# A nanobody on the helical face of a bAvd family protein

The binder covers a mostly helical surface made from two stretches of the target, one near the N terminus and one much later in the chain. The target is a diversity-generating retroelement protein of the bAvd family from Bacteroidota, possibly a single domain of it.

Target sequence: MDFRNLYAYQKSFELAMEIFELSKIFPKEEKYSLTDQVRRSSRSVCGNIAEAYRKRIYPNHFISKLTDSDAENSETNVWLEFALKCDYISKDSYDALLLKNIEIGKLINYMVSNPQKFGCVVGHSPKTETETEN

Starting nanobody: QVQLVESGGGLVQPGGSLRLSCAASGFTFSNYYMNWYRQVPGQGLEWVTSISTKGYTFYADSVKGRFTVSRDNPKSTVSLQMNSLKPEDTGVYYCMAGKGFTPPNEHWGQGTQVTVSS

In silico complex, binder last:
């Protein structure tokens, strides 16, 4: 299984684990709200990257799942801001997590912009097949 | 200036164990993901395992449960404990340091030979 070799997967896994550890101290009132949501969204970044990779022979599915991953990564950003504003995490912790969140977004966007580098045949286009002899 | 030096390779019987080590210098080790790759005879370069800056580990399916990667940031070393070795694990094992963004600043070691043979 080679999606685990992807830097986007590895870094999003690391961020999800950091969020898991930090959210252990969130108030119990948040168990089924902010804590649940930030854990779910951050883990979904990883899950969507893995799914995109497994579907990479279908370019539209590859891109679609990666944009889903990017959306979950953005959602995680929102939940981290709430955690900061509610004083559940320090500004230093928030800033460190935000930097990782931004880097993950860049890695996902790189994959979207360069699908051929990840084993995705971009567009089953007749032009590509017609030009193989040029 | 940047160096990664692997050691610990050798000849071992099937079912045996080896521990590889990679000593790093010339860069801020704690900021890099550390990786092991192997060149299997007659095949291309194969990813084996990675370890994040905070120690989260990732393994290829072919080695999961048998290999354990670890890092010691104060000593700037990464280690690979290889148990239950099989003949198909034979190859040259390379240590690689990467920051995980593209284009990568990847640094590679010279490799160490691991041979699993009766």
């Amino acid at each position: 299984m080679d999606f685990r070799n992807l830097y986007a997967y590895q870094k999003s896994f690391e961020l999800a684990m950091e969020i898991f550890e930090l959210s252990k101290i969130f108030p119990k009132e948040e168990k089924y709200s902010l804590t649940d949501q930030v854990r779910r969204s951050s883990r979904s970044v990883c899950g969507n990257i893995a799914e995109a990779y497994r579907k990479r022979i279908y370019p539209n599915h590859f891109i679609s799942k990666l944009t889903d991953s990017d959306a979950e990564n953005s959602e995680t950003n929102v939940w981290l801001e709430f955690a900061l504003k509610c004083d559940y995490i320090s500004k230093d912790s928030y800033d460190a997590l935000l930097l990782k969140n931004i880097e993950i977004g860049k890695l996902i966007n790189y994959m979207v912009s360069n699908p051929q580098k990840f084993g995705c045949v971009v567009g089953h286009s007749p032009k590509t097949e017609t030009e193989t002899e040029n | 200036q940047v160096q990664l030096v692997e050691s610990g390779g050798g000849l071992v019987q099937p079912g045996g164990s080896l521990r590889l080590s990679c000593a790093a210098s010339g860069f801020t080790f704690s900021n890099y993901y550390m990786n092991w790759y192997r060149q299997v005879p007659g095949q291309g370069l194969e990813w084996v395992t990675s370890i994040s800056t905070k120690g989260y580990t990732f393994y290829a399916d072919s080695v999961k449960g048998r290999f354990t990667v670890s890092r010691d940031n104060p000593k700037s070393t990464v280690s690979l404990q290889m148990n239950s070795l099989k003949p198909e694990d034979t190859g040259v094992y390379y240590c690689m340091a990467g920051k995980g963004f593209t284009p990568p600043n990847e640094h590679w070691g010279q490799g160490t030979q691991v041979t699993v043979s009766s």

Numbering runs sequentially along each chain, without an antibody scheme. All structures and binding outcomes here are computed, and none is measured.

At the start, the binder's CDR1 and CDR2 meet target residues from Tyr9 to Glu18, with several hydrogen bonds converging on Glu14. Its framework lies against target Arg4 and Asn5, and CDR3 reaches Lys11, Leu107 and Tyr110. Each variant is built on and compared with the incumbent, the best design so far.

## 1. Y59W+G100D

Binder Tyr59 in CDR2 grazes target Arg4, while Gly100 in CDR3 brushes target Tyr7, Lys11 and Leu107. Incorporating Y59W+G100D is predicted to leave affinity about the same, so the starting design stays.

Trp59 only skims target Asp2 and Arg4, and Asp100 skims Tyr7. Binder Phe101 gains packing on Tyr7, but Thr53 loses its hydrogen bond to Glu14 and Tyr56 its packing on Phe13. These changes may cancel.

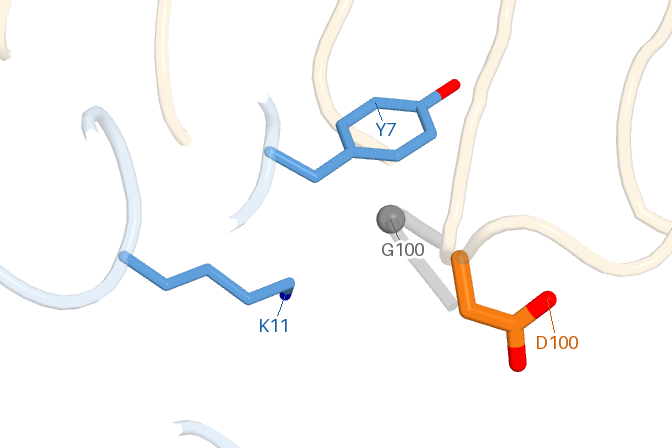
G100D near target Tyr7 and Lys11, with the old side chain gray, the new one orange and target residues blue. Only one of the repeated predictions is pictured each time, with dashes for its possible hydrogen bonds; the text goes by what most predictions agree on, which may be fewer bonds.

## 2. S52F+K54Y

In CDR2, Ser52 hydrogen-bonds to target Glu14. Binder Lys54 bonds to Glu14 through its backbone, packs on Glu14 and Glu18, and forms a salt bridge with Glu18, though it lies near the like-charged target Lys100. Predicted affinity after S52F+K54Y is sharply reduced.

No reliable pose emerges. Phenylalanine removes a hydroxyl and may crowd Glu14, but either swap could be responsible.

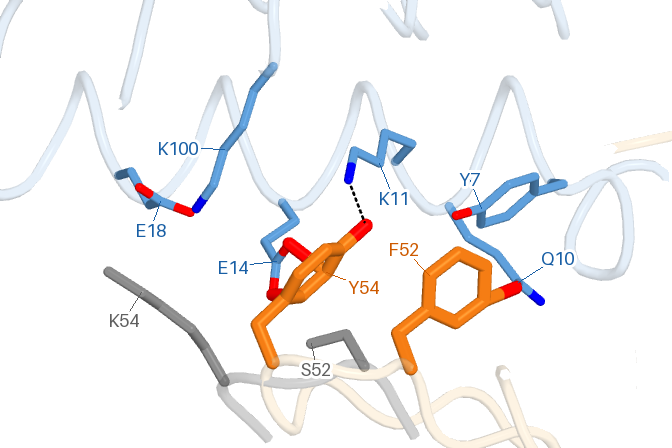
S52F and K54Y with target residues including Glu14, Glu18 and Lys100.

## 3. F58D

Binder Phe58 in CDR2 rests on target Tyr9, Gln10 and Phe13. Modelled binding after F58D deteriorates severely.

The nanobody can no longer be placed with confidence. A short, charged carboxylate is probably a poor substitute for a ring on this partly aromatic patch.

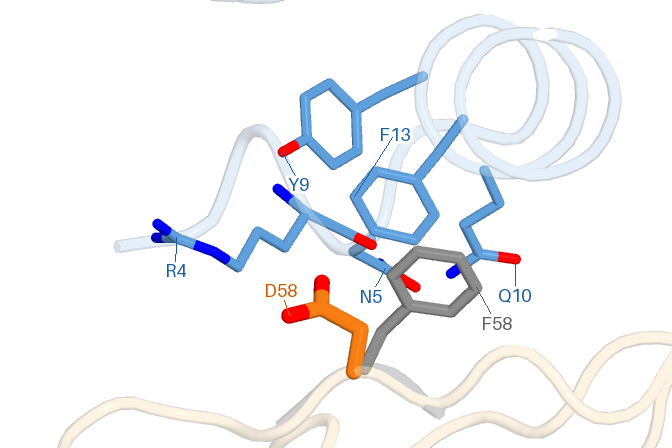
F58D laid onto the incumbent's pose, near target Tyr9, Gln10 and Phe13.

## 4. S52H+Y56F

Binder Ser52 donates its hydroxyl hydrogen bond to target Glu14, and Tyr56 in CDR2 covers Phe13, Glu14 and Met17. The predicted verdict on S52H+Y56F is a badly impaired binder.

The pose is uncertain. A second ring at position 52 suggests limited room there, although the loss of the Tyr56 hydroxyl could also matter.

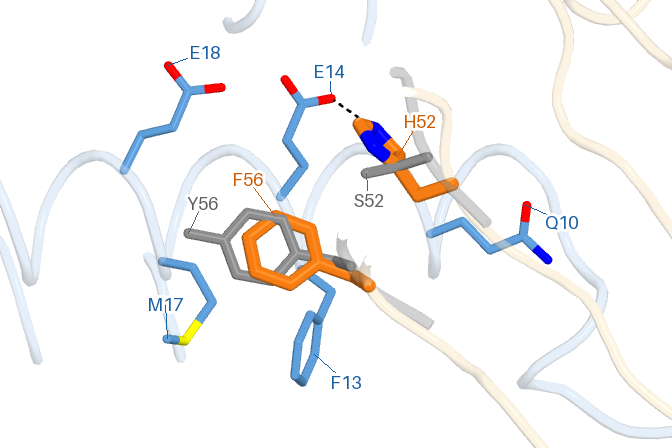
S52H and Y56F beside target Gln10, Phe13, Glu14 and Met17.

## 5. Y33W

Tyr33 in CDR1 packs against target Gln10 and Lys11 and hydrogen-bonds to Glu14. Incorporating Y33W is expected to reduce affinity greatly.

The model finds no dependable arrangement. Tryptophan remains aromatic, but it is wider and has no hydroxyl, so it probably cannot reproduce both the fit and the bond.

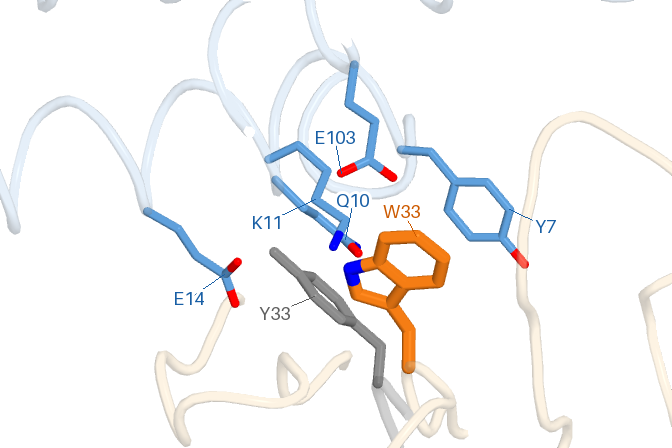
Y33W among target Tyr7, Gln10, Lys11 and Glu14.

## 6. Y56I

Binder Tyr56 spreads across target Phe13, Glu14 and Met17. Computed affinity after Y56I is reduced.

With no trustworthy pose, I can only infer that a shorter, branched side chain covers this surface less well than a flat ring.

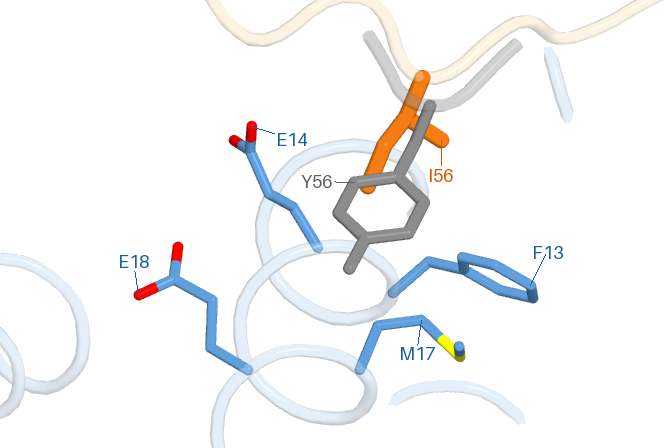
Y56I opposite target Phe13, Glu14 and Met17.

## 7. K99Q

Lys99 in CDR3 hydrogen-bonds to target Lys11 through its backbone. Predicted binding after K99Q improves, and this variant becomes the incumbent.

Gln99 keeps the same bond, so the contacts do not explain the gain. Removing a positive charge in the neighborhood of Lys11 might help.

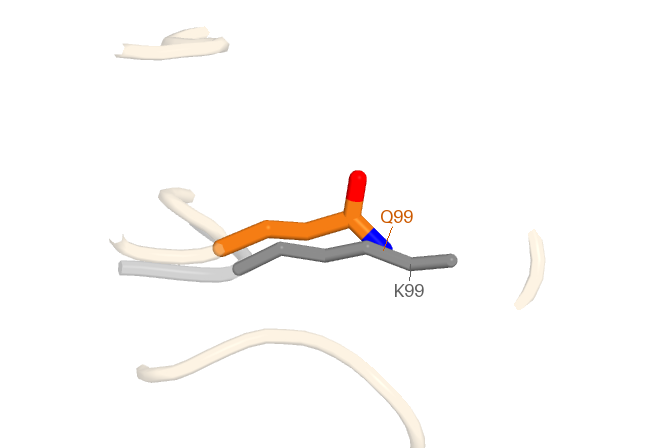
K99Q, with no target residue close enough to be drawn.

## 8. E106K

Binder Glu106 in CDR3 makes only glancing contact with target Tyr7. The computed verdict on E106K is an impaired binder, and the incumbent stands.

The new lysine has no consistent target contact, and binder Gln99 loses its backbone bond to Lys11. The charge reversal may act indirectly by shifting the loop.

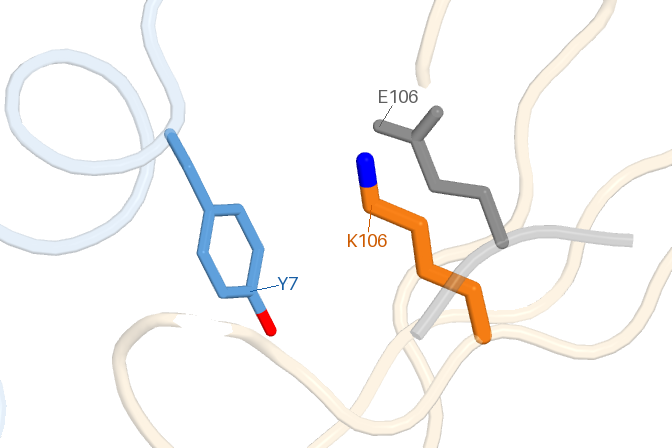
E106K near target Tyr7.

## 9. F58H

Binder Phe58 lies against target Tyr9, Gln10 and Phe13. Incorporating F58H is predicted to cut affinity sharply.

As with aspartate, no convincing pose results. Histidine retains a ring, but a smaller and more polar one, which suggests this patch prefers a nonpolar partner.

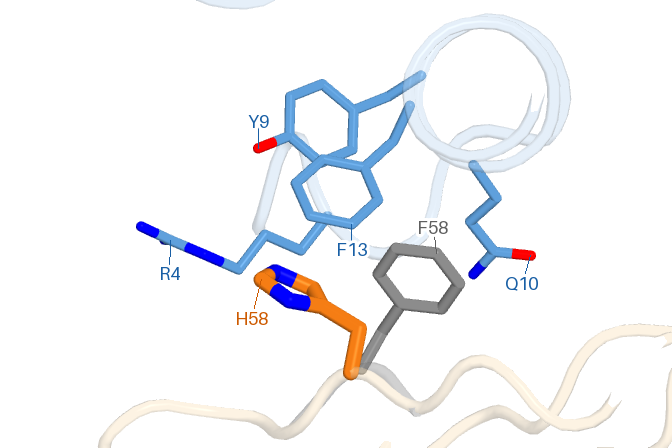
F58H laid onto the incumbent's pose, near target Arg4, Tyr9, Gln10 and Phe13.

## 10. G98R

Gly98 in CDR3 just brushes target Tyr7. Predicted affinity after G98R is improved, and the swap joins K99Q in the incumbent.

Arg98 packs on Tyr7, plausibly supplying surface that glycine cannot. Binder Lys54 also ceases to lie near target Lys100. Binder Trp47 loses packing on Asp2 and Gln99 its backbone bond to Lys11, so neither contact appears essential.

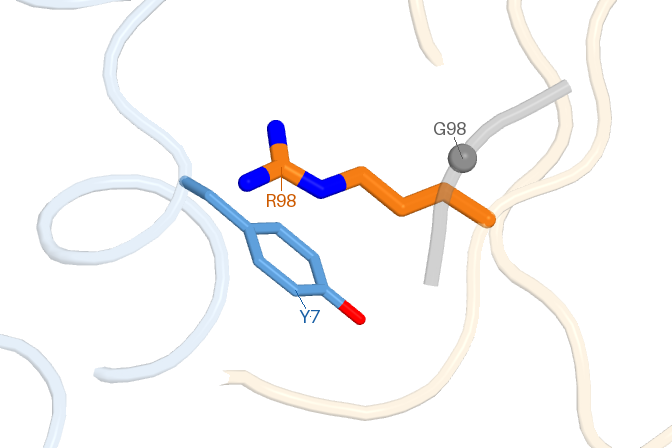
G98R beside target Tyr7.

## 11. Y33R

Binder Tyr33 now packs on target Tyr7, Gln10, Lys11 and Glu14, and still hydrogen-bonds to Glu14. Modelled binding after Y33R deteriorates greatly.

The placement becomes unreliable. Arginine could in principle pair with Glu14, but it brings positive charge near Lys11 and, like tryptophan, probably misses tyrosine's particular fit.

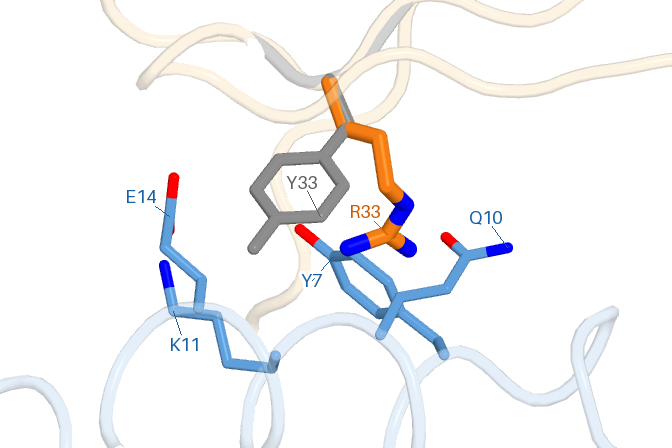
Y33R laid onto the incumbent's pose, among target Tyr7, Gln10, Lys11 and Glu14.

## 12. F58Y

This swap adds a hydroxyl to binder Phe58, the ring on target Tyr9, Gln10 and Phe13. The predicted verdict on F58Y is a severely impaired binder.

Tyr58 keeps that packing and adds hydrogen bonds to Glu14 and the Gln10 backbone. However, binder Thr53 loses its bond to Glu14, and Lys54 loses both its backbone bond and its packing there. Lys54 regains the Glu18 salt bridge, along with its proximity to target Lys100. The hydroxyl seems to disrupt the existing grip on Glu14, so new hydrogen bonds need not mean a better interface.

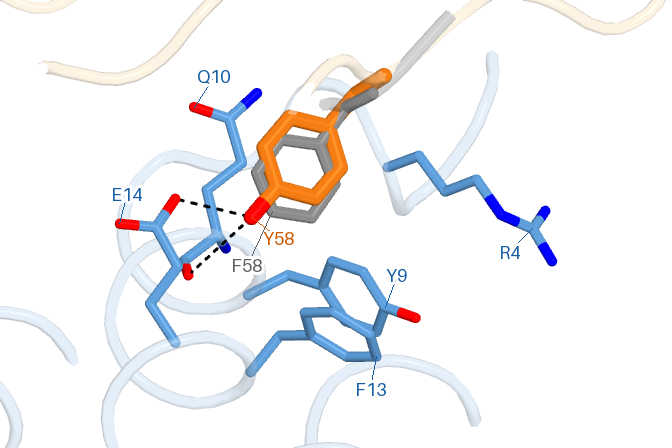
F58Y with target Tyr9, Gln10, Phe13 and Glu14.

## 13. S52T+K54L

Binder Ser52 hydrogen-bonds to target Glu14. In the incumbent, Lys54 makes its backbone bond to Glu14 and packs on Glu14 and Glu18, without a salt bridge. Incorporating S52T+K54L is expected to boost affinity, and both swaps are carried forward.

Thr52 keeps the hydrogen bond and adds packing on Glu14, Leu54 preserves the lysine's contacts, and binder Phe58 gains packing on Arg4. Threonine's extra methyl may fill a small gap, and leucine offers packing without charge. Their contributions cannot be separated.

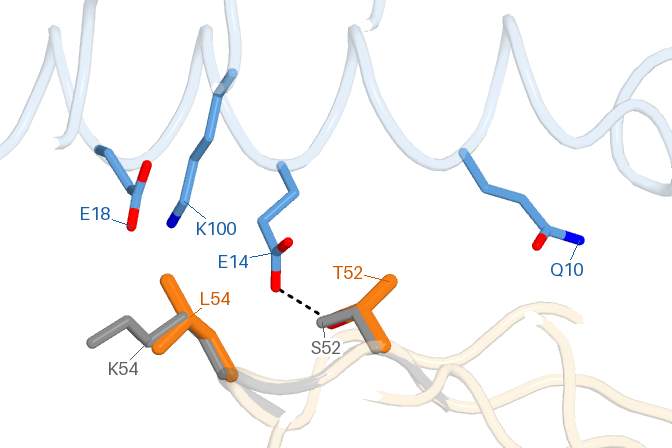
S52T and K54L near target Gln10, Glu14, Glu18 and Lys100.

## 14. Y56V

Binder Tyr56 still spans target Phe13, Glu14 and Met17. Computed affinity after Y56V is reduced, so tyrosine stays.

Val56 reaches only Phe13. Together with the isoleucine variant, this suggests that the position needs a ring's reach as well as hydrophobicity.

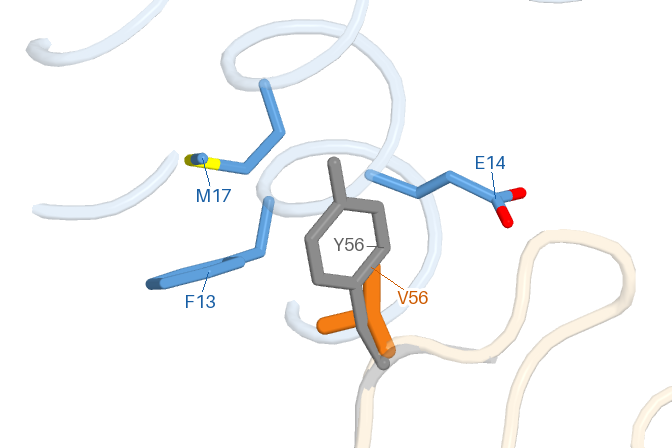
Y56V opposite target Phe13, Glu14 and Met17.

## 15. F101V

Phe101 in CDR3 packs on target Lys106 and Leu107. Predicted binding after F101V improves, and the swap is kept.

Val101 holds both contacts and adds target Glu103. The compact side chain may let the loop settle closer to this helix.

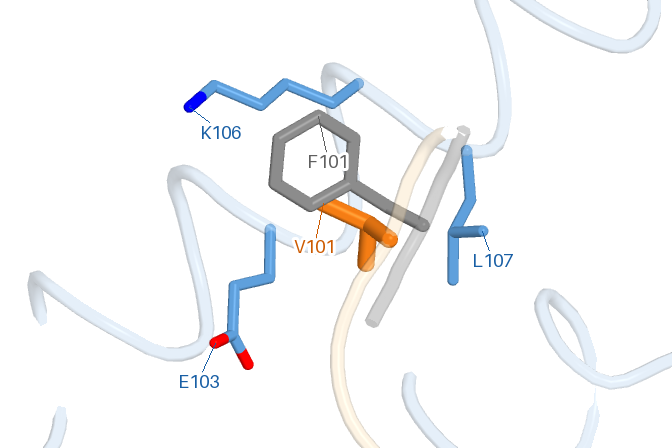
F101V against target Glu103, Lys106 and Leu107.

## What the target wants

The best design carries S52T+K54L+G98R+K99Q+F101V. It is predicted to bind far better than the start, with a confidently modelled interface.

Final nanobody: QVQLVESGGGLVQPGGSLRLSCAASGFTFSNYYMNWYRQVPGQGLEWVTSITTLGYTFYADSVKGRFTVSRDNPKSTVSLQMNSLKPEDTGVYYCMARQGVTPPNEHWGQGTQVTVSS

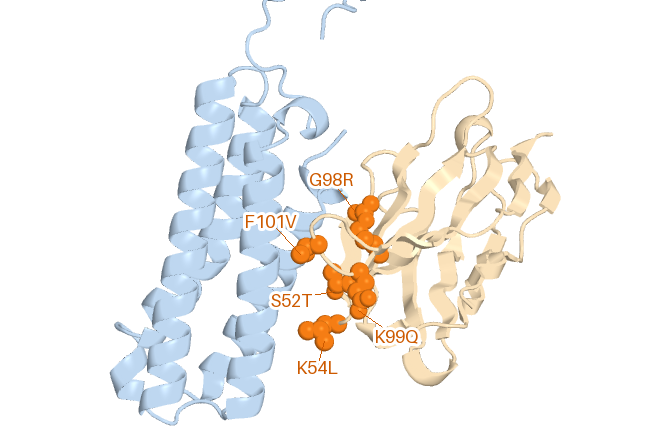
The final complex, with the target pale blue, the binder pale orange and side chains that differ from the start as orange spheres.

The predictions favor a close polar grip on target Glu14, supplied by binder Tyr33, Thr52, Thr53 and the backbone of Leu54, while Ser50 bonds to neighboring Gln10. A small hydroxyl-bearing residue appears to suit position 52, and position 54 can do without a positive charge. Around this center they favor specific rings: tyrosine at 33, tyrosine at 56 across target Phe13 and Met17, and phenylalanine at 58 on Tyr9, Gln10 and Phe13.

In CDR3, they favor arginine at 98 against target Tyr7, neutral glutamine at 99, and compact valine at 101 against Leu107 and its neighbors. Binder Trp47 on Arg4 and Asn5, and Thr102 on Tyr110, also contribute packing, though neither is varied here.

They disfavor tryptophan or arginine at binder position 33, branched aliphatic side chains at 56, polar replacements at 58 (even tyrosine), and lysine at 106. Rings at 52 also look risky, although they are only tried alongside other swaps.